Biochemist: The target is acylphosphatase: MIRVHLTIHGQVQGVFFRAHTVEKAQALGDITGWVANQADGTVAIEAEGPENKINDFIDWCYSGPSTCEVSKVEVERHEYTGEFDDFDVRY

The starting nanobody is: DVQLQASGGGSVQAGGSLRLSCVASQNIYDGDAVGWYRQVPGSQRERVALIRGDRTVYAGSVEGRFTISRDNAKNSIYLQMNNLKPEDSAVYYCRAFIGDSYWGQGTQVTVSS

A model of the two together, with the target as the first chain:
Amino acid sequence: MIRVHLTIHGQVQGVFFRAHTVEKAQALGDITGWVANQADGTVAIEAEGPENKINDFIDWCYSGPSTCEVSKVEVERHEYTGEFDDFDVRY
Amino acid sequence: DVQLQASGGGSVQAGGSLRLSCVASQNIYDGDAVGWYRQVPGSQRERVALIRGDRTVYAGSVEGRFTISRDNAKNSIYLQMNNLKPEDSAVYYCRAFIGDSYWGQGTQVTVSS
């Protein structure tokens, strides 16, 4: 189990990025955390889960959904906490 | 400014093979995500393959037929395309995330039945 913080740059707000992110996390399974728009135009993601599934999720983020244009993905490793029960949009 | 130069497109009969190459004007490191995308007229670009470190991801429609690889010493990204089908016909683009992301120019692949 690992934890990552992702910062997604590009045309990623107002284009359903967060909704598609929730769908992808659910499709992969065993991923918990949140996705949120940031004031600076980026999208932040906090995700916990098995390392292989977290890496599959990160790899997806480099493309994102077809409605979005991802220009940069920043990845930070954080300590696993087990604090999340699901994966949802955070407002 | 990073430039990507893609090549290797062409016409081939169904069942044939092609190898696409893409050369970057800057160094590519293992942590950089690099990949191939394709686009048919009237559709959005779709990801065909991505490589980051030792990890590869493929579109389901090409899995088992296409292989992405990289040679960081040559700043190069490759796509080996085997058992080509008419539905693989598209303009193929390389892309690299070297901080920001950069696109190569397209190279046309045409597969005839």

Structural biologist: The structures and binding effects, however believable, are computed rather than measured.

Biochemist: Numbering sequentially along each chain, what does swapping the binder's Phe97 to Trp do?

Structural biologist: Phe97, in CDR3, rests against the target's Tyr62 and Ser71. The mutant is predicted to bind worse and has no reliable pose. The larger ring may fit awkwardly in this sequence.

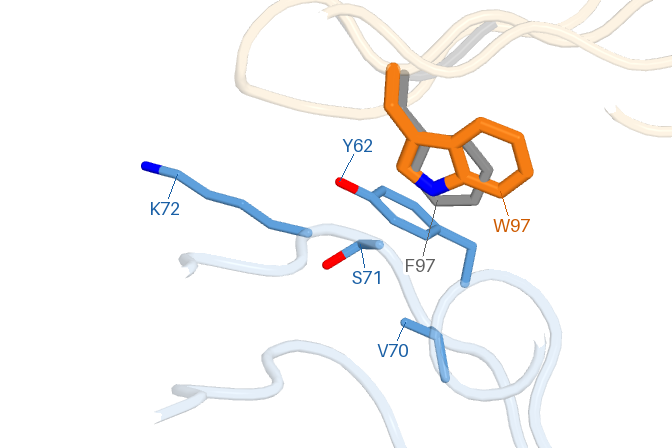
Phe97 to Trp, with the old side chain gray, the new orange, and target Tyr62, Val70, Ser71 and Lys72 blue. Here and below, any dashes link polar atoms that lie close in one sampled model; some don't hold up in repeat predictions, and the text doesn't count them.

Biochemist: And Val57 to His, in CDR2?

Structural biologist: Val57 lies against the target's Asp59. The swap is computed to be favorable. Histidine keeps that contact and adds a hydrogen bond to Asp59, which valine's side chain cannot make and which probably explains the gain. His57 joins the parent sequence.

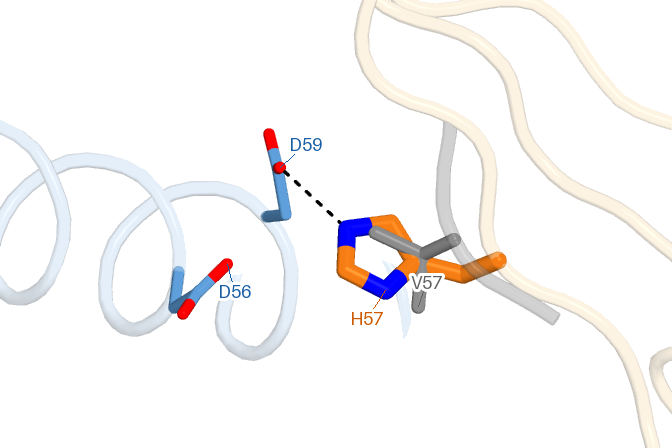
Val57 to His beside target Asp56 and Asp59.

Biochemist: What about Leu50 to Val?

Structural biologist: This CDR2 leucine also touches the target's Asp59. Predicted affinity decreases, and the placement becomes uncertain. Valine may be too short to reach the helix.

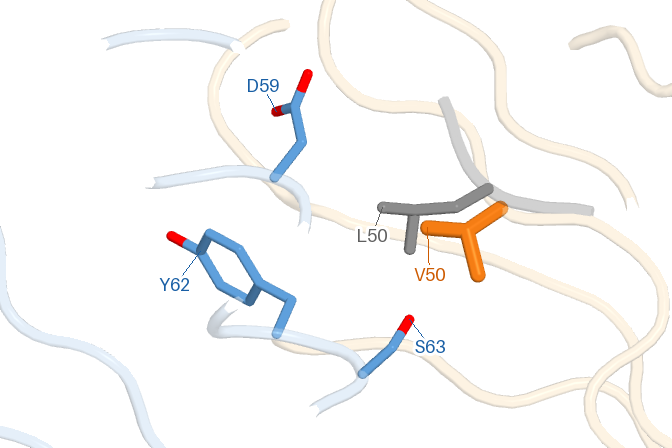
Leu50 to Val near target Asp59, Tyr62 and Ser63.

Biochemist: Suppose we combine Arg52 to His, Arg55 to His and Asp100 to Glu.

Structural biologist: Both CDR2 arginines form salt bridges with the target's Asp59 and contact its Asn55. Arg52 also meets its Ile58 and Tyr62, while Arg55 pairs with its Asp56. Asp100, in CDR3, grazes target Ser71 and Lys72. The mutant is predicted to bind far worse, with no dependable pose. Shorter, mostly neutral histidines would plausibly lose the bridges, but the swaps cannot be separated.

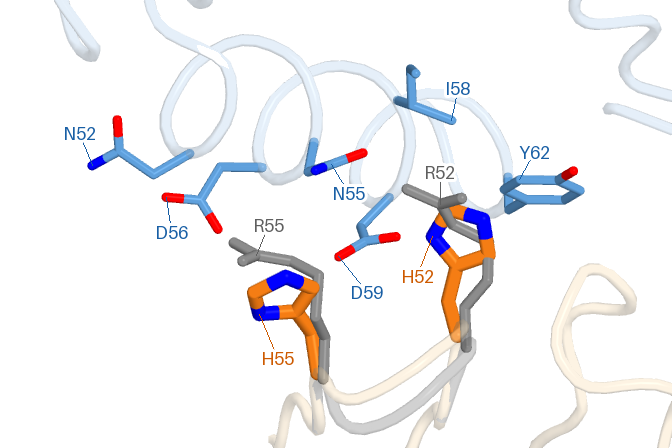
Arg52 to His and Arg55 to His, overlaid on the parent's pose near target Asn55, Asp56 and Asp59.

Biochemist: And Arg55 to Lys alone?

Structural biologist: Arg55 bridges the target's Asp56 and Asp59. The swap is expected to hurt greatly, and no clear pose emerges. Lysine is still positive, so arginine's reach and branched hydrogen-bonding tip seem to matter.

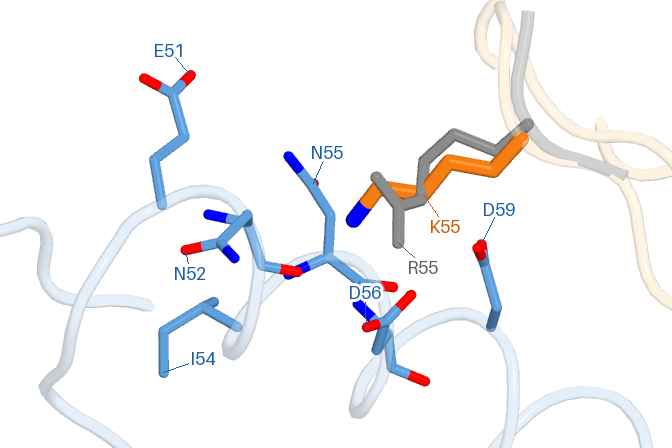
Arg55 to Lys, overlaid on the parent's pose near target Asp56 and Asp59.

Biochemist: In CDR3, how about Phe97 to Tyr, Gly99 to Thr and Ser101 to Arg?

Structural biologist: Phe97 meets target Tyr62 and Ser71, Gly99 skims target Ser71 and Lys72, and Ser101 hydrogen-bonds to that serine's backbone. The combination is computed to be unfavorable. Without a trustworthy pose, the contacts cannot say which swap is responsible.

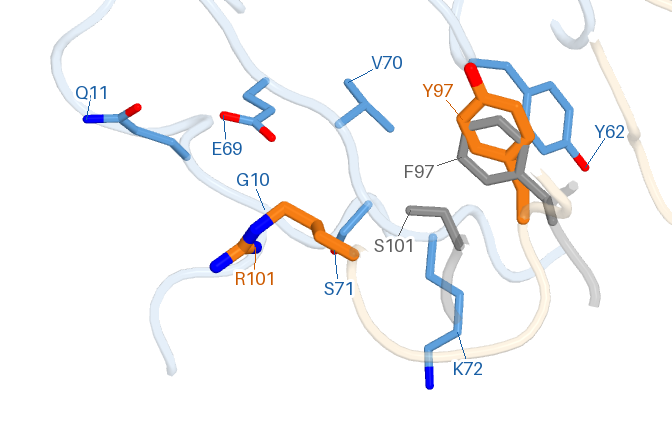
Phe97 to Tyr and Ser101 to Arg near target Tyr62, Glu69 and Ser71.

Biochemist: What happens with Arg95 to Thr?

Structural biologist: This CDR3 arginine forms a salt bridge with the target's Glu69 and hydrogen-bonds to its Val70 backbone. The modelled interface deteriorates. Threonine makes no lasting contact, and may offer nothing to offset the lost bonds.

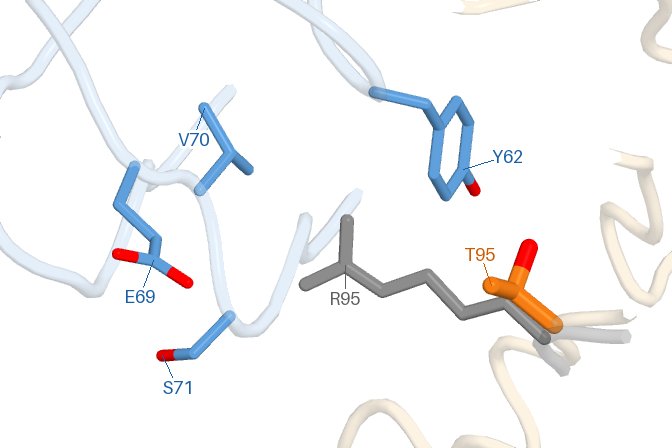
Arg95 to Thr near target Glu69 and Val70.

Biochemist: And Arg55 to Glu?

Structural biologist: Arg55 faces the target's Asp56 and Asp59. Predicted affinity decreases sharply. The pose is unresolved, but those acids would probably repel a glutamate.

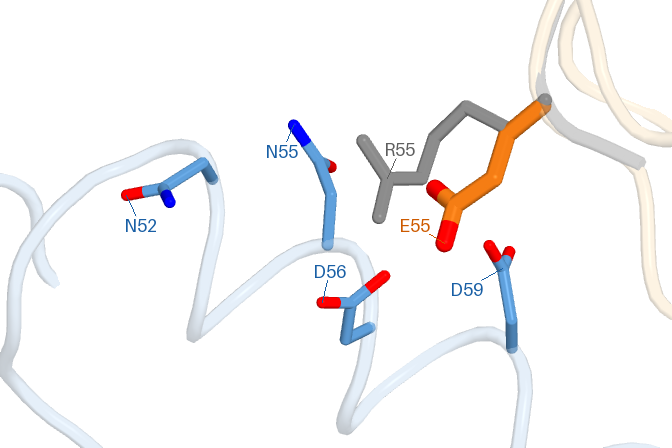
Arg55 to Glu, overlaid on the parent's pose near target Asp56 and Asp59.

Biochemist: Take Leu50 to Lys, Arg52 to Asn and Asp100 to Gln together.

Structural biologist: Leu50 and Arg52 both meet target Asp59, while Asp100 brushes target Ser71 and Lys72. This is computed to be strongly unfavorable, with no convincing pose. Losing Arg52's salt bridge could contribute, though nothing isolates it.

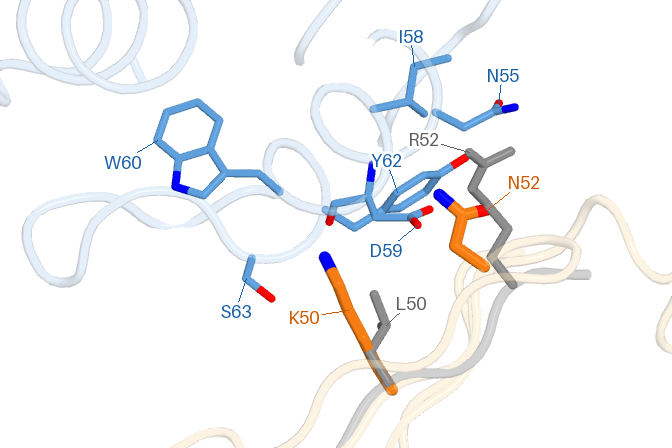
Leu50 to Lys and Arg52 to Asn, overlaid on the parent's pose near target Asp59 and Tyr62.

Biochemist: What about Arg95 to Leu?

Structural biologist: Arg95 holds the target's Glu69 and Val70. Predicted affinity is essentially unchanged, so the parent sequence stays. Leucine has no persistent partner; elsewhere, Phe97 gains contact with target Lys72 and Leu50 loses target Asp59. The salt bridge therefore looks dispensable, and leucine may support the loop better than threonine does.

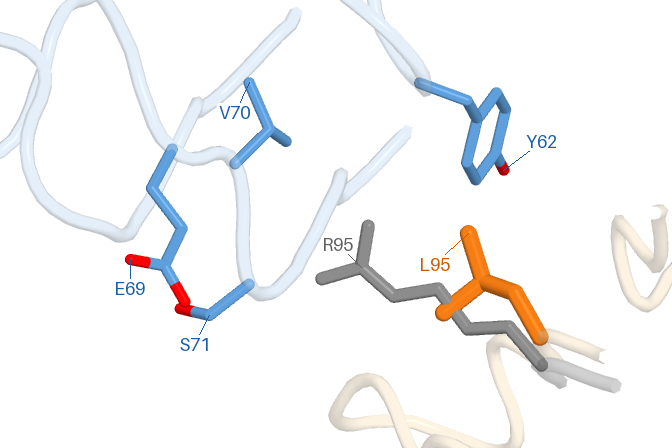
Arg95 to Leu near target Glu69 and Val70.

Biochemist: And Gly99 to Leu?

Structural biologist: Gly99 hardly reaches the target's Ser71 and Lys72. The mutant is predicted to bind much worse and cannot be placed reliably. Glycine may permit a loop shape that other residues resist.

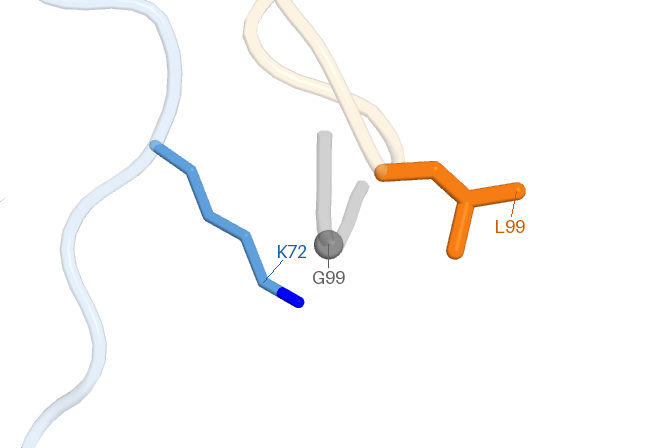
Gly99 to Leu near target Lys72.

Biochemist: How does Gly99 to Thr fare alone?

Structural biologist: It replaces the same faint contact with target Ser71 and Lys72, and is expected to hurt badly. Again no pose is clear. Polar and nonpolar replacements both suffer, suggesting a need for glycine's flexibility or small size.

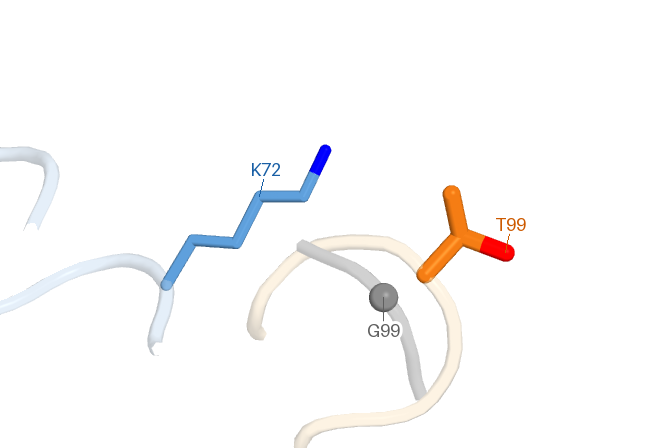
Gly99 to Thr near target Lys72.

Biochemist: Consider Ile28 to Leu, Arg52 to Tyr and His57 to Arg.

Structural biologist: Ile28, in CDR1, has no regular target contact, while Arg52 and His57 both bond to target Asp59. The modelled interface deteriorates severely, leaving no credible pose. Disruption around Asp59 is a reasonable guess, without singling out one swap.

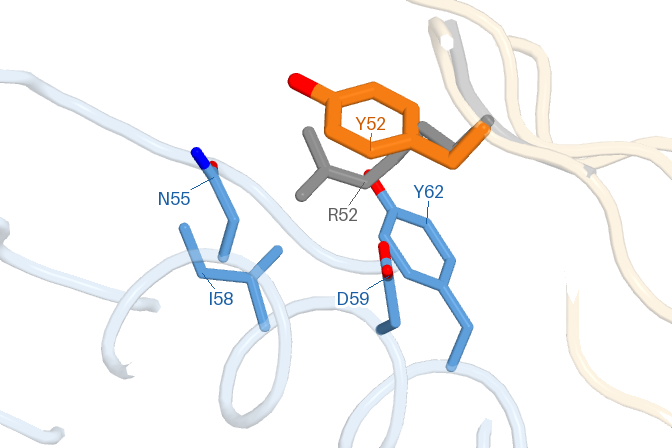
Arg52 to Tyr, overlaid on the parent's pose near target Asp59 and Tyr62.

Biochemist: And Arg52 to Tyr with His57 to Val and Phe97 to Tyr?

Structural biologist: Arg52 and His57 engage target Asp59, and Phe97 leans on target Tyr62 and Ser71. Predicted affinity decreases steeply, and the pose is uncertain. Every mutant lacking Arg52 fares poorly, which hints at its importance, but each carries other swaps.

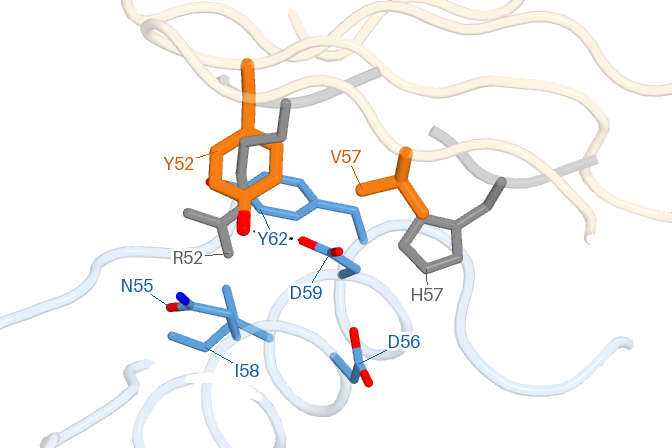
Arg52 to Tyr and His57 to Val near target Asp56, Asp59 and Tyr62.

Biochemist: What does Arg55 to Leu do?

Structural biologist: Arg55 touches target Asn55 as well as Asp56 and Asp59. The swap is computed to be highly unfavorable, with no settled pose. Leucine cannot pair with acids, and the lysine and glutamate results likewise suggest that both arginine's charge and its shape matter.

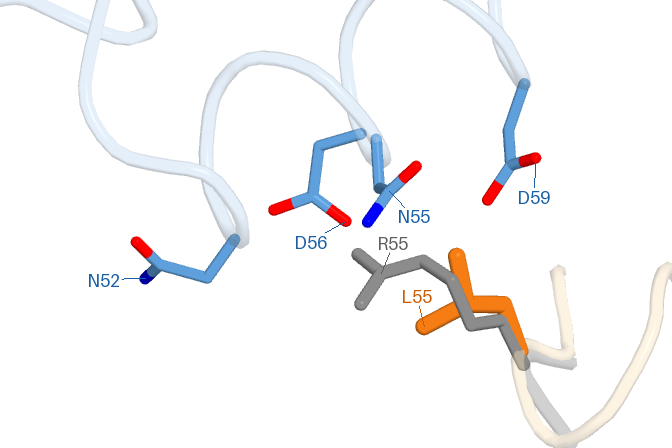
Arg55 to Leu, overlaid on the parent's pose near target Asn55, Asp56 and Asp59.

Biochemist: What about Phe97 to Trp in the current parent sequence?

Structural biologist: Phe97 still sits against target Tyr62 and Ser71. This time the mutant is predicted to bind better, and Trp97 is kept. It retains Tyr62 and hydrogen-bonds to the target's Val70 backbone, plausibly through its ring NH. Binder Arg52 gains packing against target Asp59, while framework Arg47 loses packing against target Ser63 and Arg55 loses its bridge to target Asp56. Only His57 distinguishes this from the earlier Trp97 mutant, so its extra anchoring may let tryptophan settle.

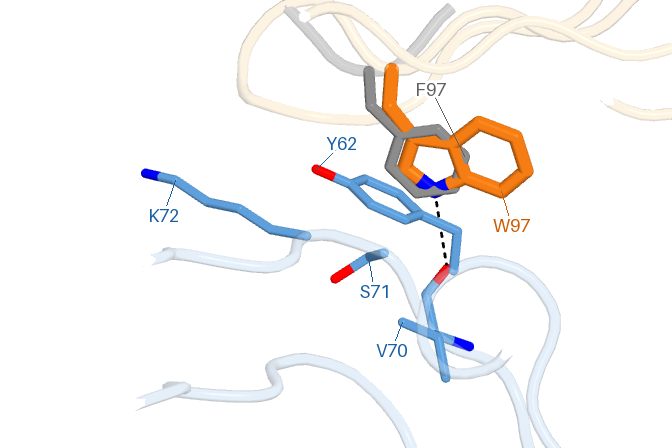
Phe97 to Trp near target Tyr62 and Val70.

Biochemist: And Arg95 to Val, Asp100 to Leu and Ser101 to Arg?

Structural biologist: Along the target's strand, Arg95 bonds to Glu69 and Val70, Asp100 grazes Ser71 and Lys72, and Ser101 pairs backbones with Ser71. The modelled interface improves, and all three enter the parent sequence. Val95 makes no stable contact, but Arg101 takes over the bonds to Glu69 and Val70 while keeping the backbone pairing. Leu100 lies against Lys72, whose long hydrocarbon stem could suit it. The gain belongs to the set.

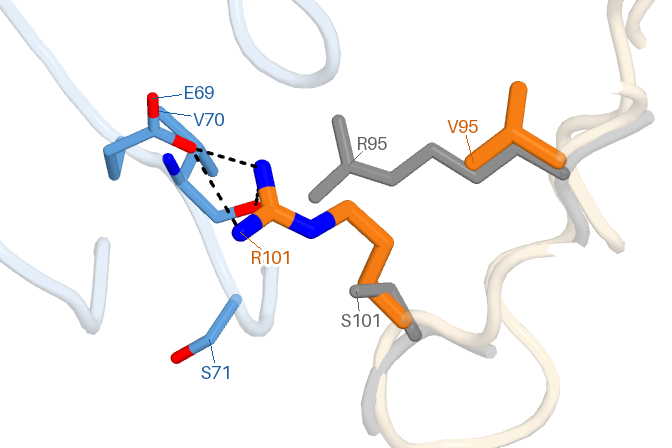
Arg95 to Val and Ser101 to Arg near target Glu69, Val70 and Ser71.

Biochemist: How about Gly31 to Asp, in CDR1?

Structural biologist: Gly31 only brushes the target's Tyr62. The swap is expected to help and is carried forward. Aspartate touches Tyr62 just as faintly, so the contacts do not explain why.

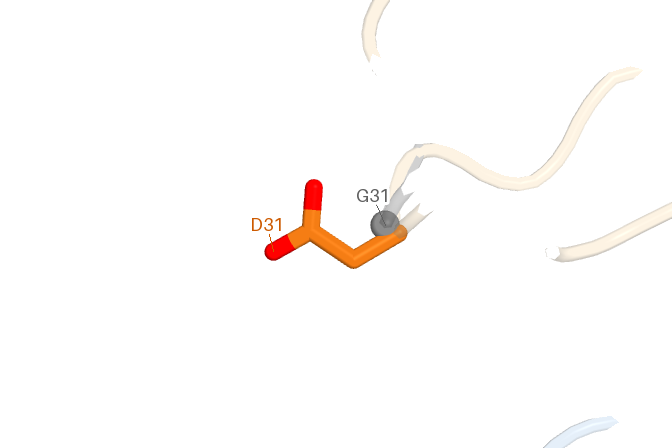
Gly31 to Asp, with no target residue close enough to draw.

Biochemist: And Ala33 to Pro?

Structural biologist: Ala33, also in CDR1, nestles against target Tyr62. Predicted affinity decreases greatly. Proline keeps that contact, but Arg52 loses packing against Tyr62, and Arg55 against target Asp59. Its rigid ring may displace the neighbouring CDR2.

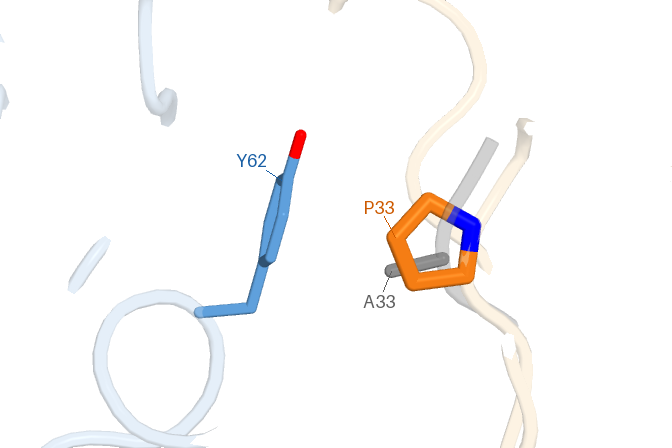
Ala33 to Pro beside target Tyr62.

Biochemist: Which design comes out best overall?

Structural biologist: The one carrying Asp31, His57, Val95, Trp97, Leu100 and Arg101. It is predicted to bind far better than the start, with moderate confidence in its interface.

Its sequence is: DVQLQASGGGSVQAGGSLRLSCVASQNIYDDDAVGWYRQVPGSQRERVALIRGDRTHYAGSVEGRFTISRDNAKNSIYLQMNNLKPEDSAVYYCVAWIGLRYWGQGTQVTVSS

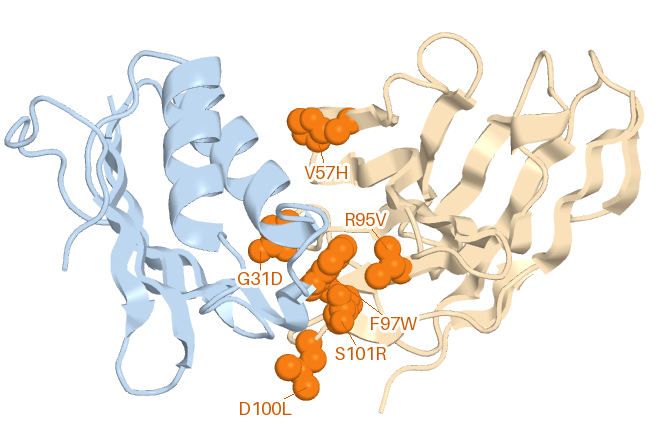
The final complex, with the target pale blue, the binder pale orange and side chains that differ from the start as orange spheres.

Biochemist: So what does this target want from a binder?

Structural biologist: The predictions favor surrounding Asp59 on the target's helix with salt bridges from binder Arg52 and Arg55 and a hydrogen bond from His57. Target Tyr62 takes packing from Arg52, a small Ala33 and an aromatic at 97, where tryptophan is favored with His57 but not Val57 and also bonds to the target's Val70 backbone.

On the target's strand, they favor an arginine reaching Glu69, backbone pairing with Ser71 and a nonpolar side chain against Lys72, supplied by binder Arg101 and Leu100 alongside Val95. Binder Asp31 is favored for unclear reasons.

They argue against replacing Arg55, even with lysine, shortening Leu50 to valine, enlarging Gly99 or putting proline at 33. Replacing Arg52 also looks risky, though that evidence comes only from combined swaps.